# Design review of a minibinder against a Paracoccus cobalamin biosynthesis protein

The target was a cobalamin biosynthesis protein from Paracoccus, possibly a single domain of it. Its binding site combined a hydrophobic surface between helices with an exposed loop and an arginine-rich region.

Target sequence: MERHTLRVVGLGLRAAATPEGVQDLFRQLQVMPPLTLAVPAFRQAHPLVAGLQAAGFRLVLIPEEMLLGVSTPTRSPRILARFGTGSLAEACAIIAAGPGARLVEPRVISADGCVTAALAQSERPVP

Starting binder, 64 residues: NFSFFGSSKKALKAVKRYERRAKKKWAKKGKKVKKKVGKNPNSPEGRKIIKDFLDDYMREMPAA

Predicted starting complex, target first:
Amino acid sequence: MERHTLRVVGLGLRAAATPEGVQDLFRQLQVMPPLTLAVPAFRQAHPLVAGLQAAGFRLVLIPEEMLLGVSTPTRSPRILARFGTGSLAEACAIIAAGPGARLVEPRVISADGCVTAALAQSERPVP
Amino acid sequence: NFSFFGSSKKALKAVKRYERRAKKKWAKKGKKVKKKVGKNPNSPEGRKIIKDFLDDYMREMPAA
Repeated sequence: MERHTLRVVGLGLRAAATPEGVQDLFRQLQVMPPLTLAVPAFRQAHPLVAGLQAAGFRLVLIPEEMLLGVSTPTRSPRILARFGTGSLAEACAIIAAGPGARLVEPRVISADGCVTAALAQSERPVP
Repeated sequence: NFSFFGSSKKALKAVKRYERRAKKKWAKKGKKVKKKVGKNPNSPEGRKIIKDFLDDYMREMPAA
């Protein structure tokens, strides 16, 4: 049975996230379109999200209620208190990668602290 | 040299506008919360109003 690896990048953004912050993290992770980006739905209006979609990334929006209870290696106290998960980037990646997801890259943070990214993979059978 | 955003200057302007609009929105919401809780921020009603405001703020401004 042939298998495909599904790779998903989860992306966390503060309001002040900059193009350089995203660019630097994606270079570090070797992230290129048309890879799937999973973003919290409350960030869908952020200008950089539209820019990434226009650059050819496939966008998945993760509703806030889906984050609750998702176990993540990163355990940020503020994110836990607000969302019920330890990391927005990690949780979005895990959810979007679907059943059998594993984190290949735990949360990485941009130099200014405004962008986070995590990489998840899952294996899917080919029909 | 590679850029997903085309003009980084244009993308940064859009982010600054987004952030400025969000700050203005939250300042206005904060004034409404202050009026609504008045002298009773620790009552059950006051605590709920403040919690709802902080949850919305965390959703929009700082969360990453």

The binder's N-terminal loop and first helix covered the surface around target P19, F26, P47 and L48. Its second helix and C-terminal tail lay against target R14, F42, R43 and R82.

All structures and binding effects described here were computed, not measured. Each variant was made from, and compared with, the reference, meaning the best design so far.

## R59K

Binder R59, in the second helix, rested on target F42 and formed a salt bridge with target E64, close to the like-charged R82. Lysine was predicted to bind more weakly and was not kept. The variant could not be placed reliably, but the result suggested that positive charge alone did not replace arginine's longer reach and flat guanidinium group.

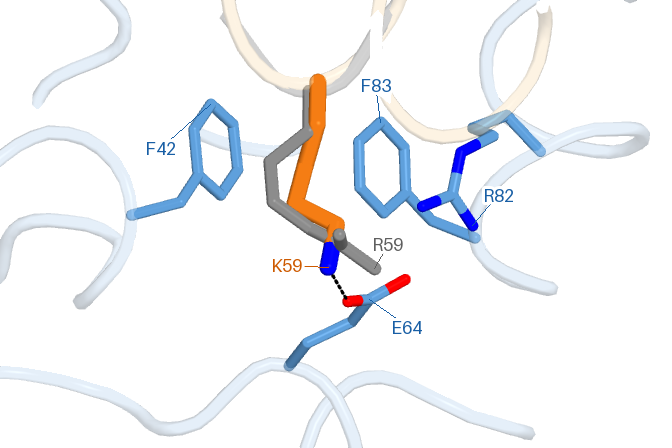
R59K beside target F42, E64, R82 and F83, with the old side chain gray, the new one orange and target residues blue. In every panel, a dashed line is a polar contact in that particular model; only those that persist from model to model count as bonds in the text.

## F2V+M61L+A64L

Binder F2 touched target M32, while at the other end binder M61 paired backbones with target A15 and binder A64 met target L13 and R14. Together, the changes were predicted to diminish binding greatly. No dependable binding mode emerged, and the loss could not be assigned to one change.

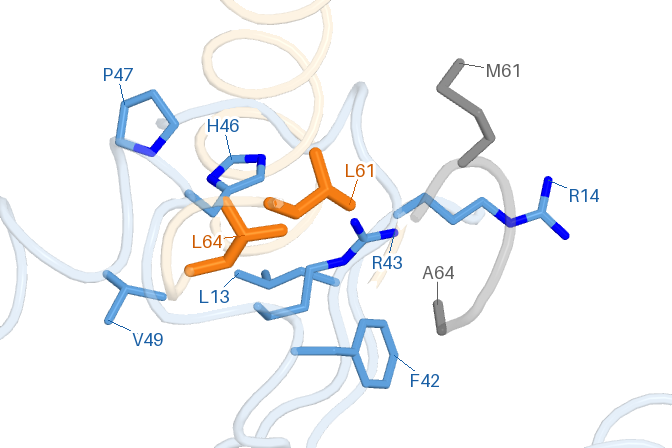
A64L and M61L overlaid on the reference pose, near target L13, R14, R43 and H46.

## E19Q

Binder E19, in the first helix, lay against target A16. The glutamine variant underperformed in silico, and its placement was uncertain. The A16 contact did not explain this; the lost charge may have helped balance the binder's many lysines and arginines.

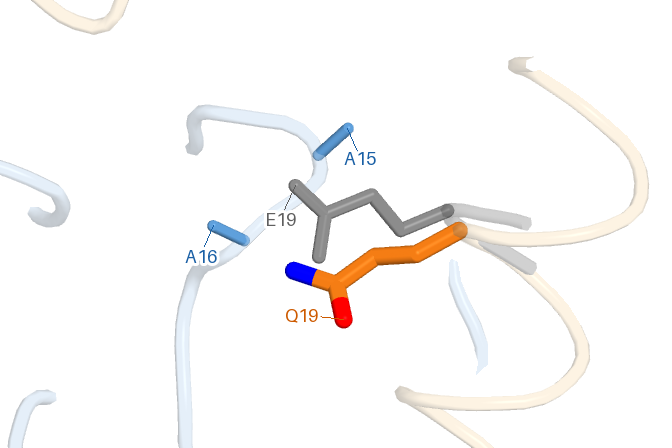
E19Q beside target A15 and A16.

## F2D

In the binder's N-terminal loop, F2 leaned on target M32. Aspartate was predicted to destabilize the complex. Its contacts were unresolved, but a short carboxylate was probably a poor partner for a nonpolar methionine.

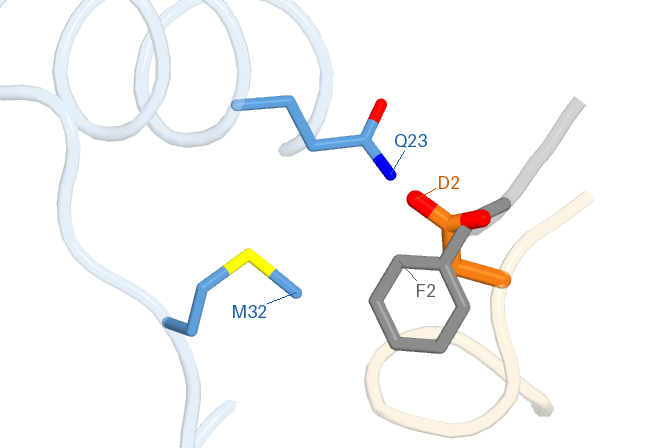
F2D near target Q23 and M32.

## A64E

The binder's last residue, A64, sat against target L13 and R14. Glutamate made a poorer predicted binder, leaving the starting design as the reference. No clear pose was found; despite the arginines nearby, the added charge may have been costly to bury.

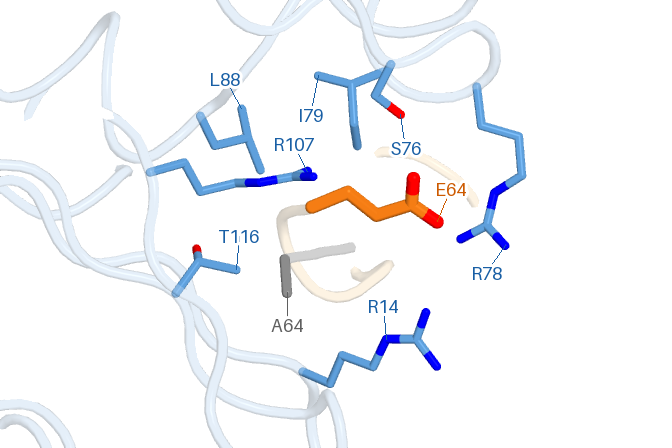
A64E overlaid on the reference pose, among target R14, R78, L88 and T116.

## R20K+M58D+P62N

Binder R20, in the first helix, had no lasting target contact. In the second, M58 grazed target R78 and R82, and the P62 backbone hydrogen-bonded to target R14. This variant was predicted to bind far more tightly and became the reference.

Binder D58 formed a salt bridge with target R78, while N62 kept the backbone bond and K20 stayed off the interface. Binder A64 gained target G12, although binder F4 lost target L52 and A55, and binder D55 lost its bond to target R82. Charge pairing and a backbone freed from proline may have seated the tail better, but no change was tested alone.

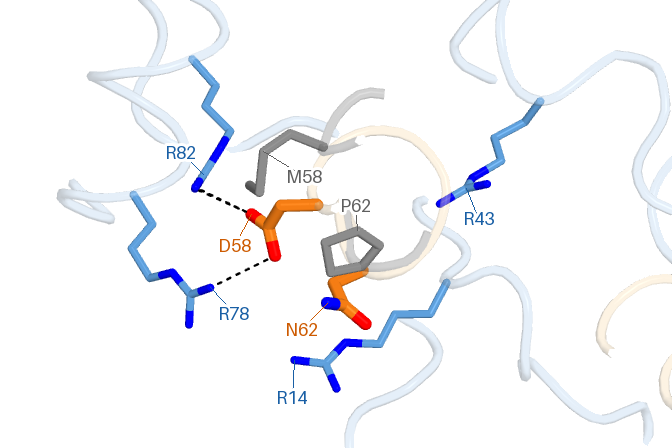
P62N and M58D with target R14, R43, R78 and R82.

## D55N

Binder D55, in the second helix, now only brushed target R82. Asparagine left predicted binding about the same and was not adopted. It remained just as peripheral, which suggested that this charge contributed little.

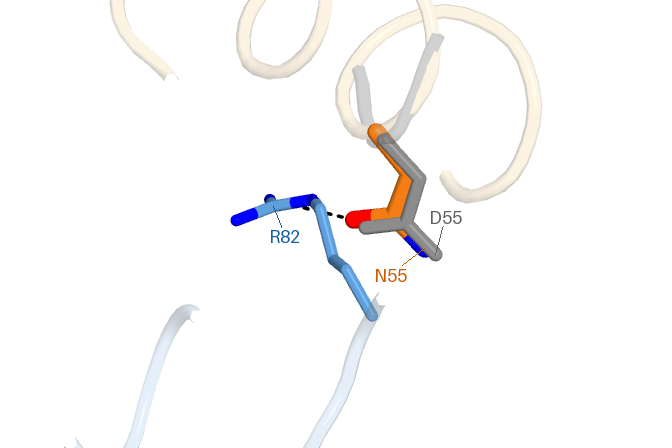
D55N near target R82.

## A11E+A14E+A63S

In the first helix, binder A11 and A14 touched target P19 and P47, respectively. Binder A63, in the tail, met target F83 and bonded through its backbone to target R43. The variant matched the reference in silico without replacing it.

Binder E11 added a hydrogen bond to the target L48 backbone, E14 stayed on target P47, and S63 bonded to target R82. These gains may have been offset by the cost of shedding water and by lost packing on target A16 and F42.

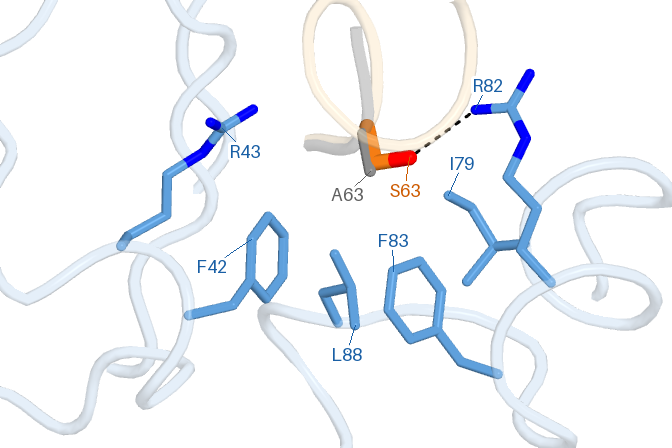
A63S among target F42, R43, R82 and F83.

## Y18M+N62Y+A64M

Binder Y18, in the first helix, covered target A15, H46 and P47. Binder N62 bonded to target R14, and A64 lay along target G12 to R14, its backbone bonded to target T116. Predicted binding hardly moved, so the reference stood.

Binder M18 kept the same partners and Y62 added packing on target R14. Binder M64 extended to target residues G113 through T116 but lost the hydrogen bond. Broader contact brought no evident net benefit.

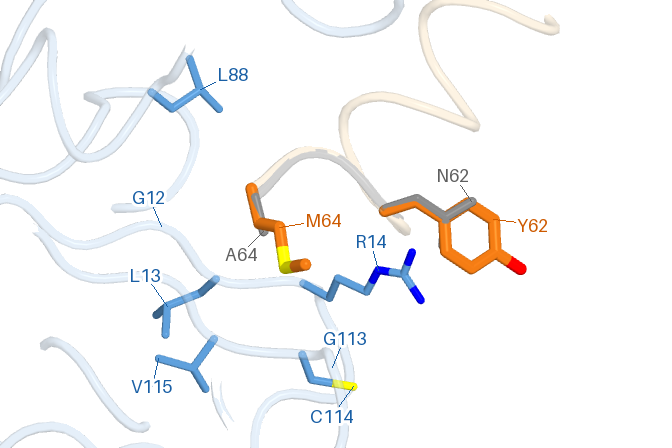
A64M and N62Y near target G12, R14, C114 and V115.

## L12H+R59I+A63R

Binder L12, in the first helix, touched target T18 and P19; R59 engaged target F42 and E64; and A63 met target R43 and F83. The combination was predicted to bind about equally well and was not carried forward.

Binder H12 hydrogen-bonded to target E20, and I59 traded the salt bridge for wider packing on target R78, R82 and F83. Binder R63 approached the like-charged target R78, and binder M61 lost its backbone pairing. Gains and losses may have cancelled, with the salt bridge dispensable in this setting.

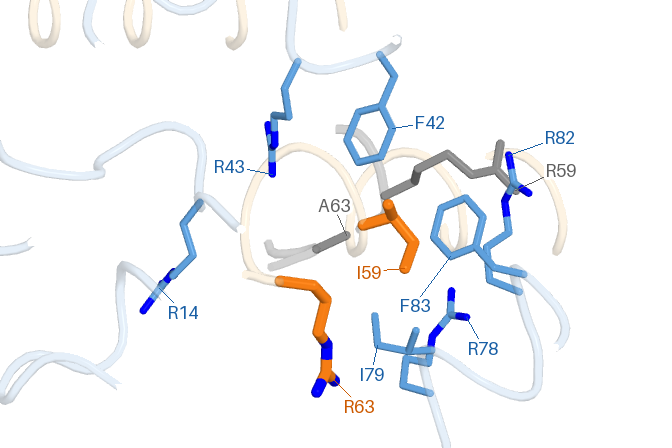
R59I and A63R among target F42, R43, R78, R82 and F83.

## W26Y

Binder W26, in the first helix, made no persistent contact with the target. Tyrosine was predicted to boost binding, and this variant became the reference. Y26 also stayed off the interface, but binder F4 regained target L52 and A55, and binder Y18 reached target A45. The effect was presumably indirect, perhaps through how the helix sat.

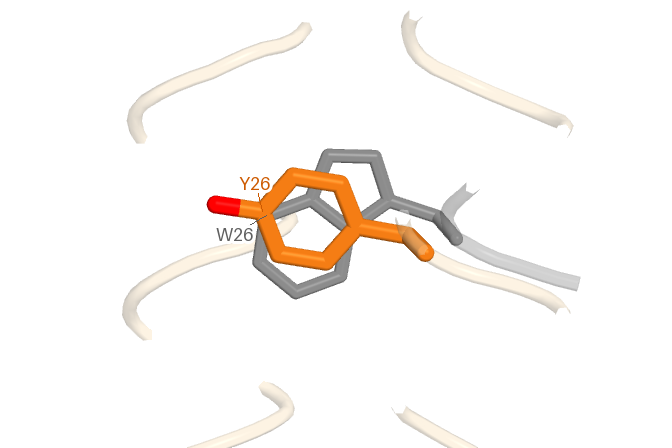
W26Y, with no target residue close enough to be drawn.

## R59K on the updated reference

Binder R59 now lay against target F42, R82 and F83 while pairing with target E64. Lysine was predicted to destabilize the complex severely, and no trustworthy pose resulted. It probably reproduced neither arginine's hydrogen-bond geometry nor the packing available to arginine or isoleucine.

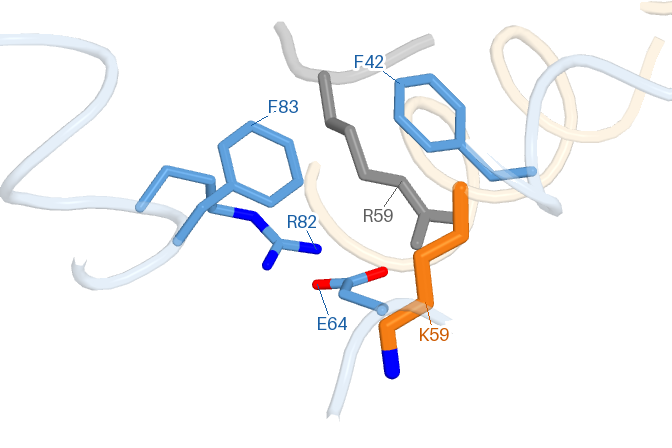
R59K overlaid on the reference pose, beside target F42, E64, R82 and F83.

## A64T

Binder A64 contacted target G12, L13 and R14, with a backbone bond to target T116. Threonine performed comparably in silico and was not retained. Its hydroxyl bonded to target T116 and the G12 backbone, perhaps merely replacing bonds to water.

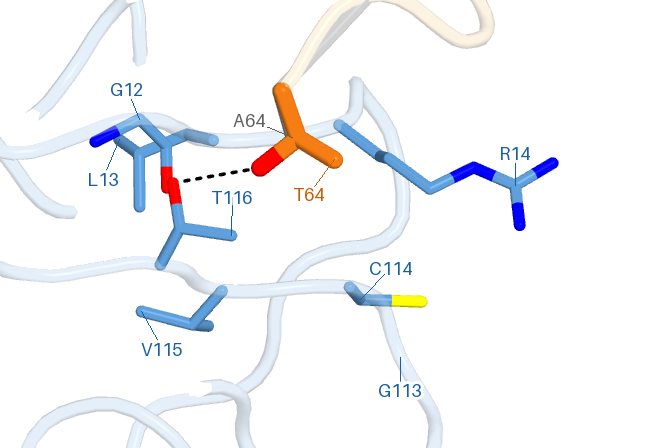
A64T beside target G12, L13, R14 and T116.

## A11R+R59Y+A63I

Binder A11 touched target P19, R59 paired with target E64, and A63 rested on target F83. The variant was a poorer predicted binder.

Binder R11 shifted to target G51, Y59 kept its packing and hydrogen-bonded to target E64, and I63 added target F42 and I79. Along with the salt bridge at position 59, those from binder D56 to target R82 and binder E60 to target R43 disappeared. That collective loss plausibly outweighed the added packing.

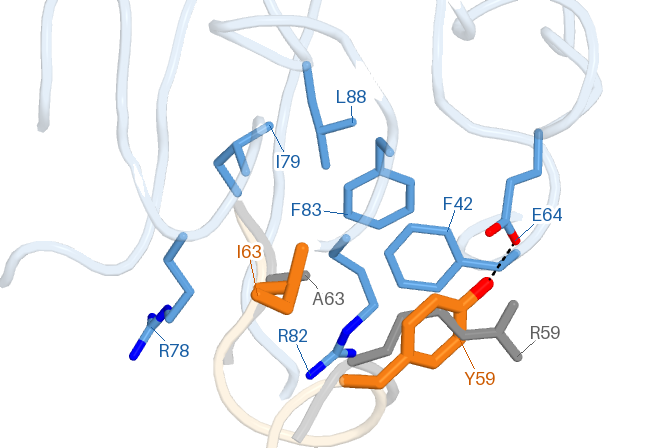
A63I and R59Y among target F42, E64, I79, R82 and F83.

## V15A+R59H+N62D

Binder V15, in the first helix, nestled among target A16, H46, P47 and L48. Binder R59 paired with target E64, and N62 bonded to target R14. Weaker binding was predicted for this combination.

The new alanine only skimmed the target, binder H59 hydrogen-bonded to target E64, and D62 kept the backbone bond. Binder D56 and E60 again lost their salt bridges. Reduced packing, reduced charge pairing or both could have been responsible.

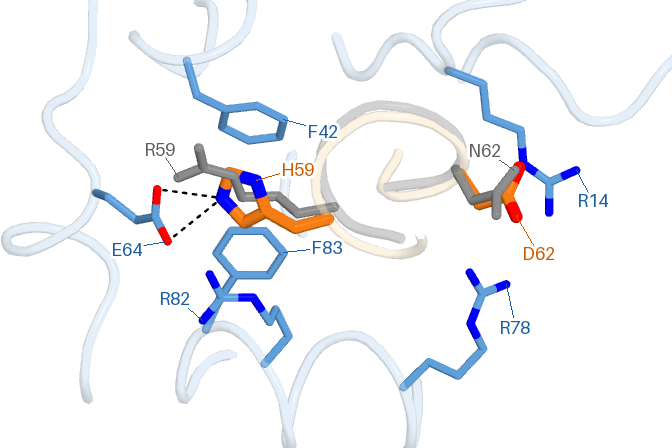
R59H and N62D with target R14, F42, E64 and R82.

## L12I

Binder L12 lay across target T18 and P19. Isoleucine made little difference to predicted binding, and leucine stayed. Only the P19 contact survived, suggesting that target T18 mattered little here.

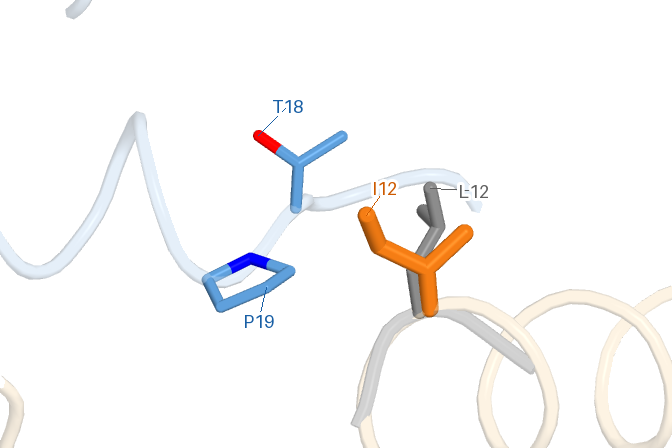
L12I beside target T18 and P19.

## F5V

Binder F5, in the N-terminal loop, sat among target P19, V22, L48, G51 and L52. Valine was predicted to diminish binding. It held no stable target contact, and although binder F2 gained target Q23, binder F4 lost target M32, P33 and F57. The F5 ring therefore seemed to anchor the loop.

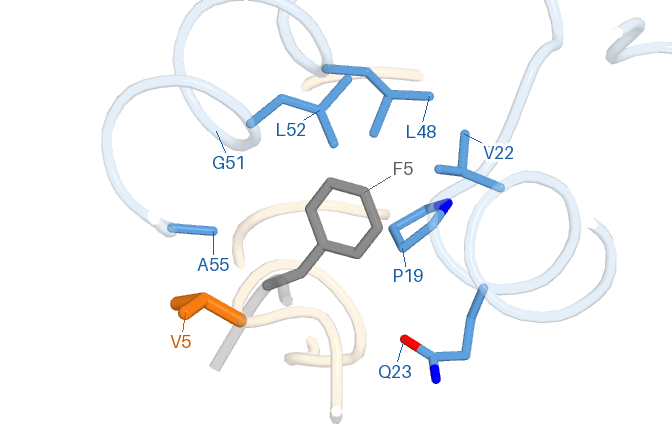
F5V among target P19, V22, L48, G51 and L52.

## F4V

The neighboring binder F4 spread over target Q23, F26, M32, P33, L52, A55 and F57. With valine, the complex was predicted to be about as stable, and the reference was unchanged. V4 kept only the packing and backbone hydrogen bond with target Q23, so the ring's broad contacts apparently added little.

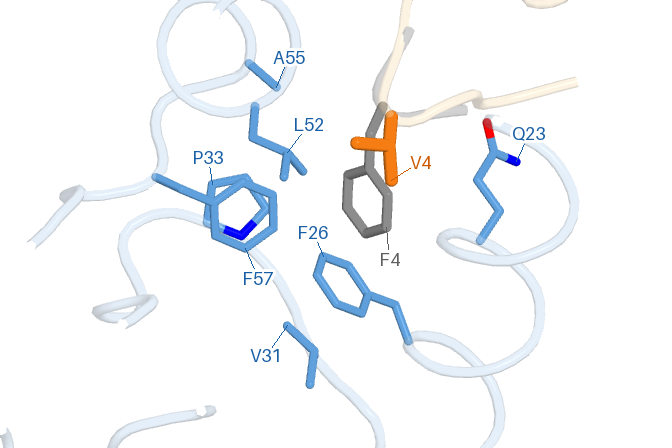
F4V near target Q23, F26, P33 and F57.

## F4I

Isoleucine replaced the same binder F4, whose ring covered the patch around target F26 and whose backbone bonded to target Q23. This variant was level with the reference in silico and was not kept. I4 touched target Q23 and F26 and preserved the backbone bond, which may have mattered more than side-chain size.

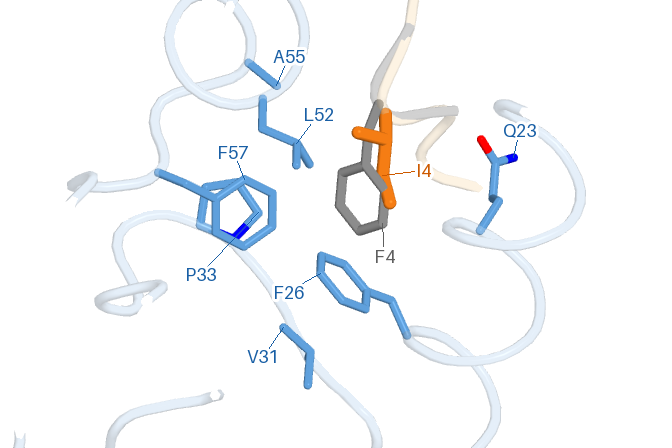
F4I near target Q23, F26, L52 and F57.

## R20K+W26Y+M58D+P62N

The best design carried these four changes and was predicted to bind far more tightly than the start, with a confidently modelled interface.

Final sequence: NFSFFGSSKKALKAVKRYEKRAKKKYAKKGKKVKKKVGKNPNSPEGRKIIKDFLDDYDREMNAA

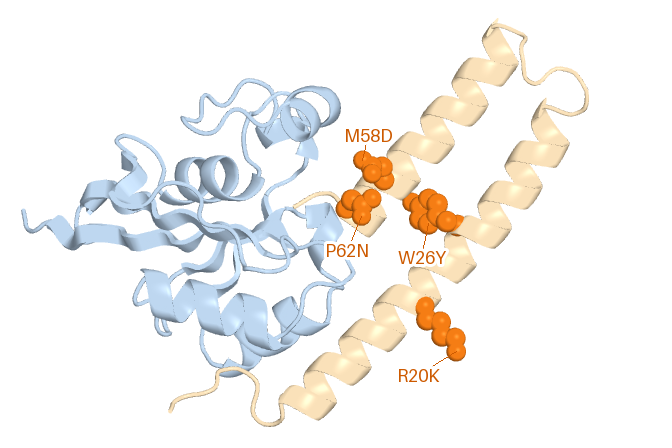
The final complex, with the target pale blue, the binder pale orange and side chains that differ from the start as orange spheres.

On the hydrophobic side, the predictions favored a large nonpolar anchor at binder position 5, phenylalanine over aspartate at 2, and probably valine over alanine at 15. Positions 4 and 12 tolerated other hydrophobic residues. Glutamate was preferred to glutamine at 19, and tyrosine to tryptophan at 26, for reasons direct contacts did not reveal.

On the arginine-rich side, they favored binder R59 against target F42 and E64, with acidic binder residues 56 and 60 facing target R82 and R43. Binder D58 and N62 helped as a set with K20, although the D58 salt bridge was not among the final contacts. The tail bonded largely through its backbone, and alanine sufficed at 63 and 64. The predictions argued against lysine at 59, glutamate at 64 and combinations that broke several salt bridges, and extra contacts alone did not earn better predicted binding.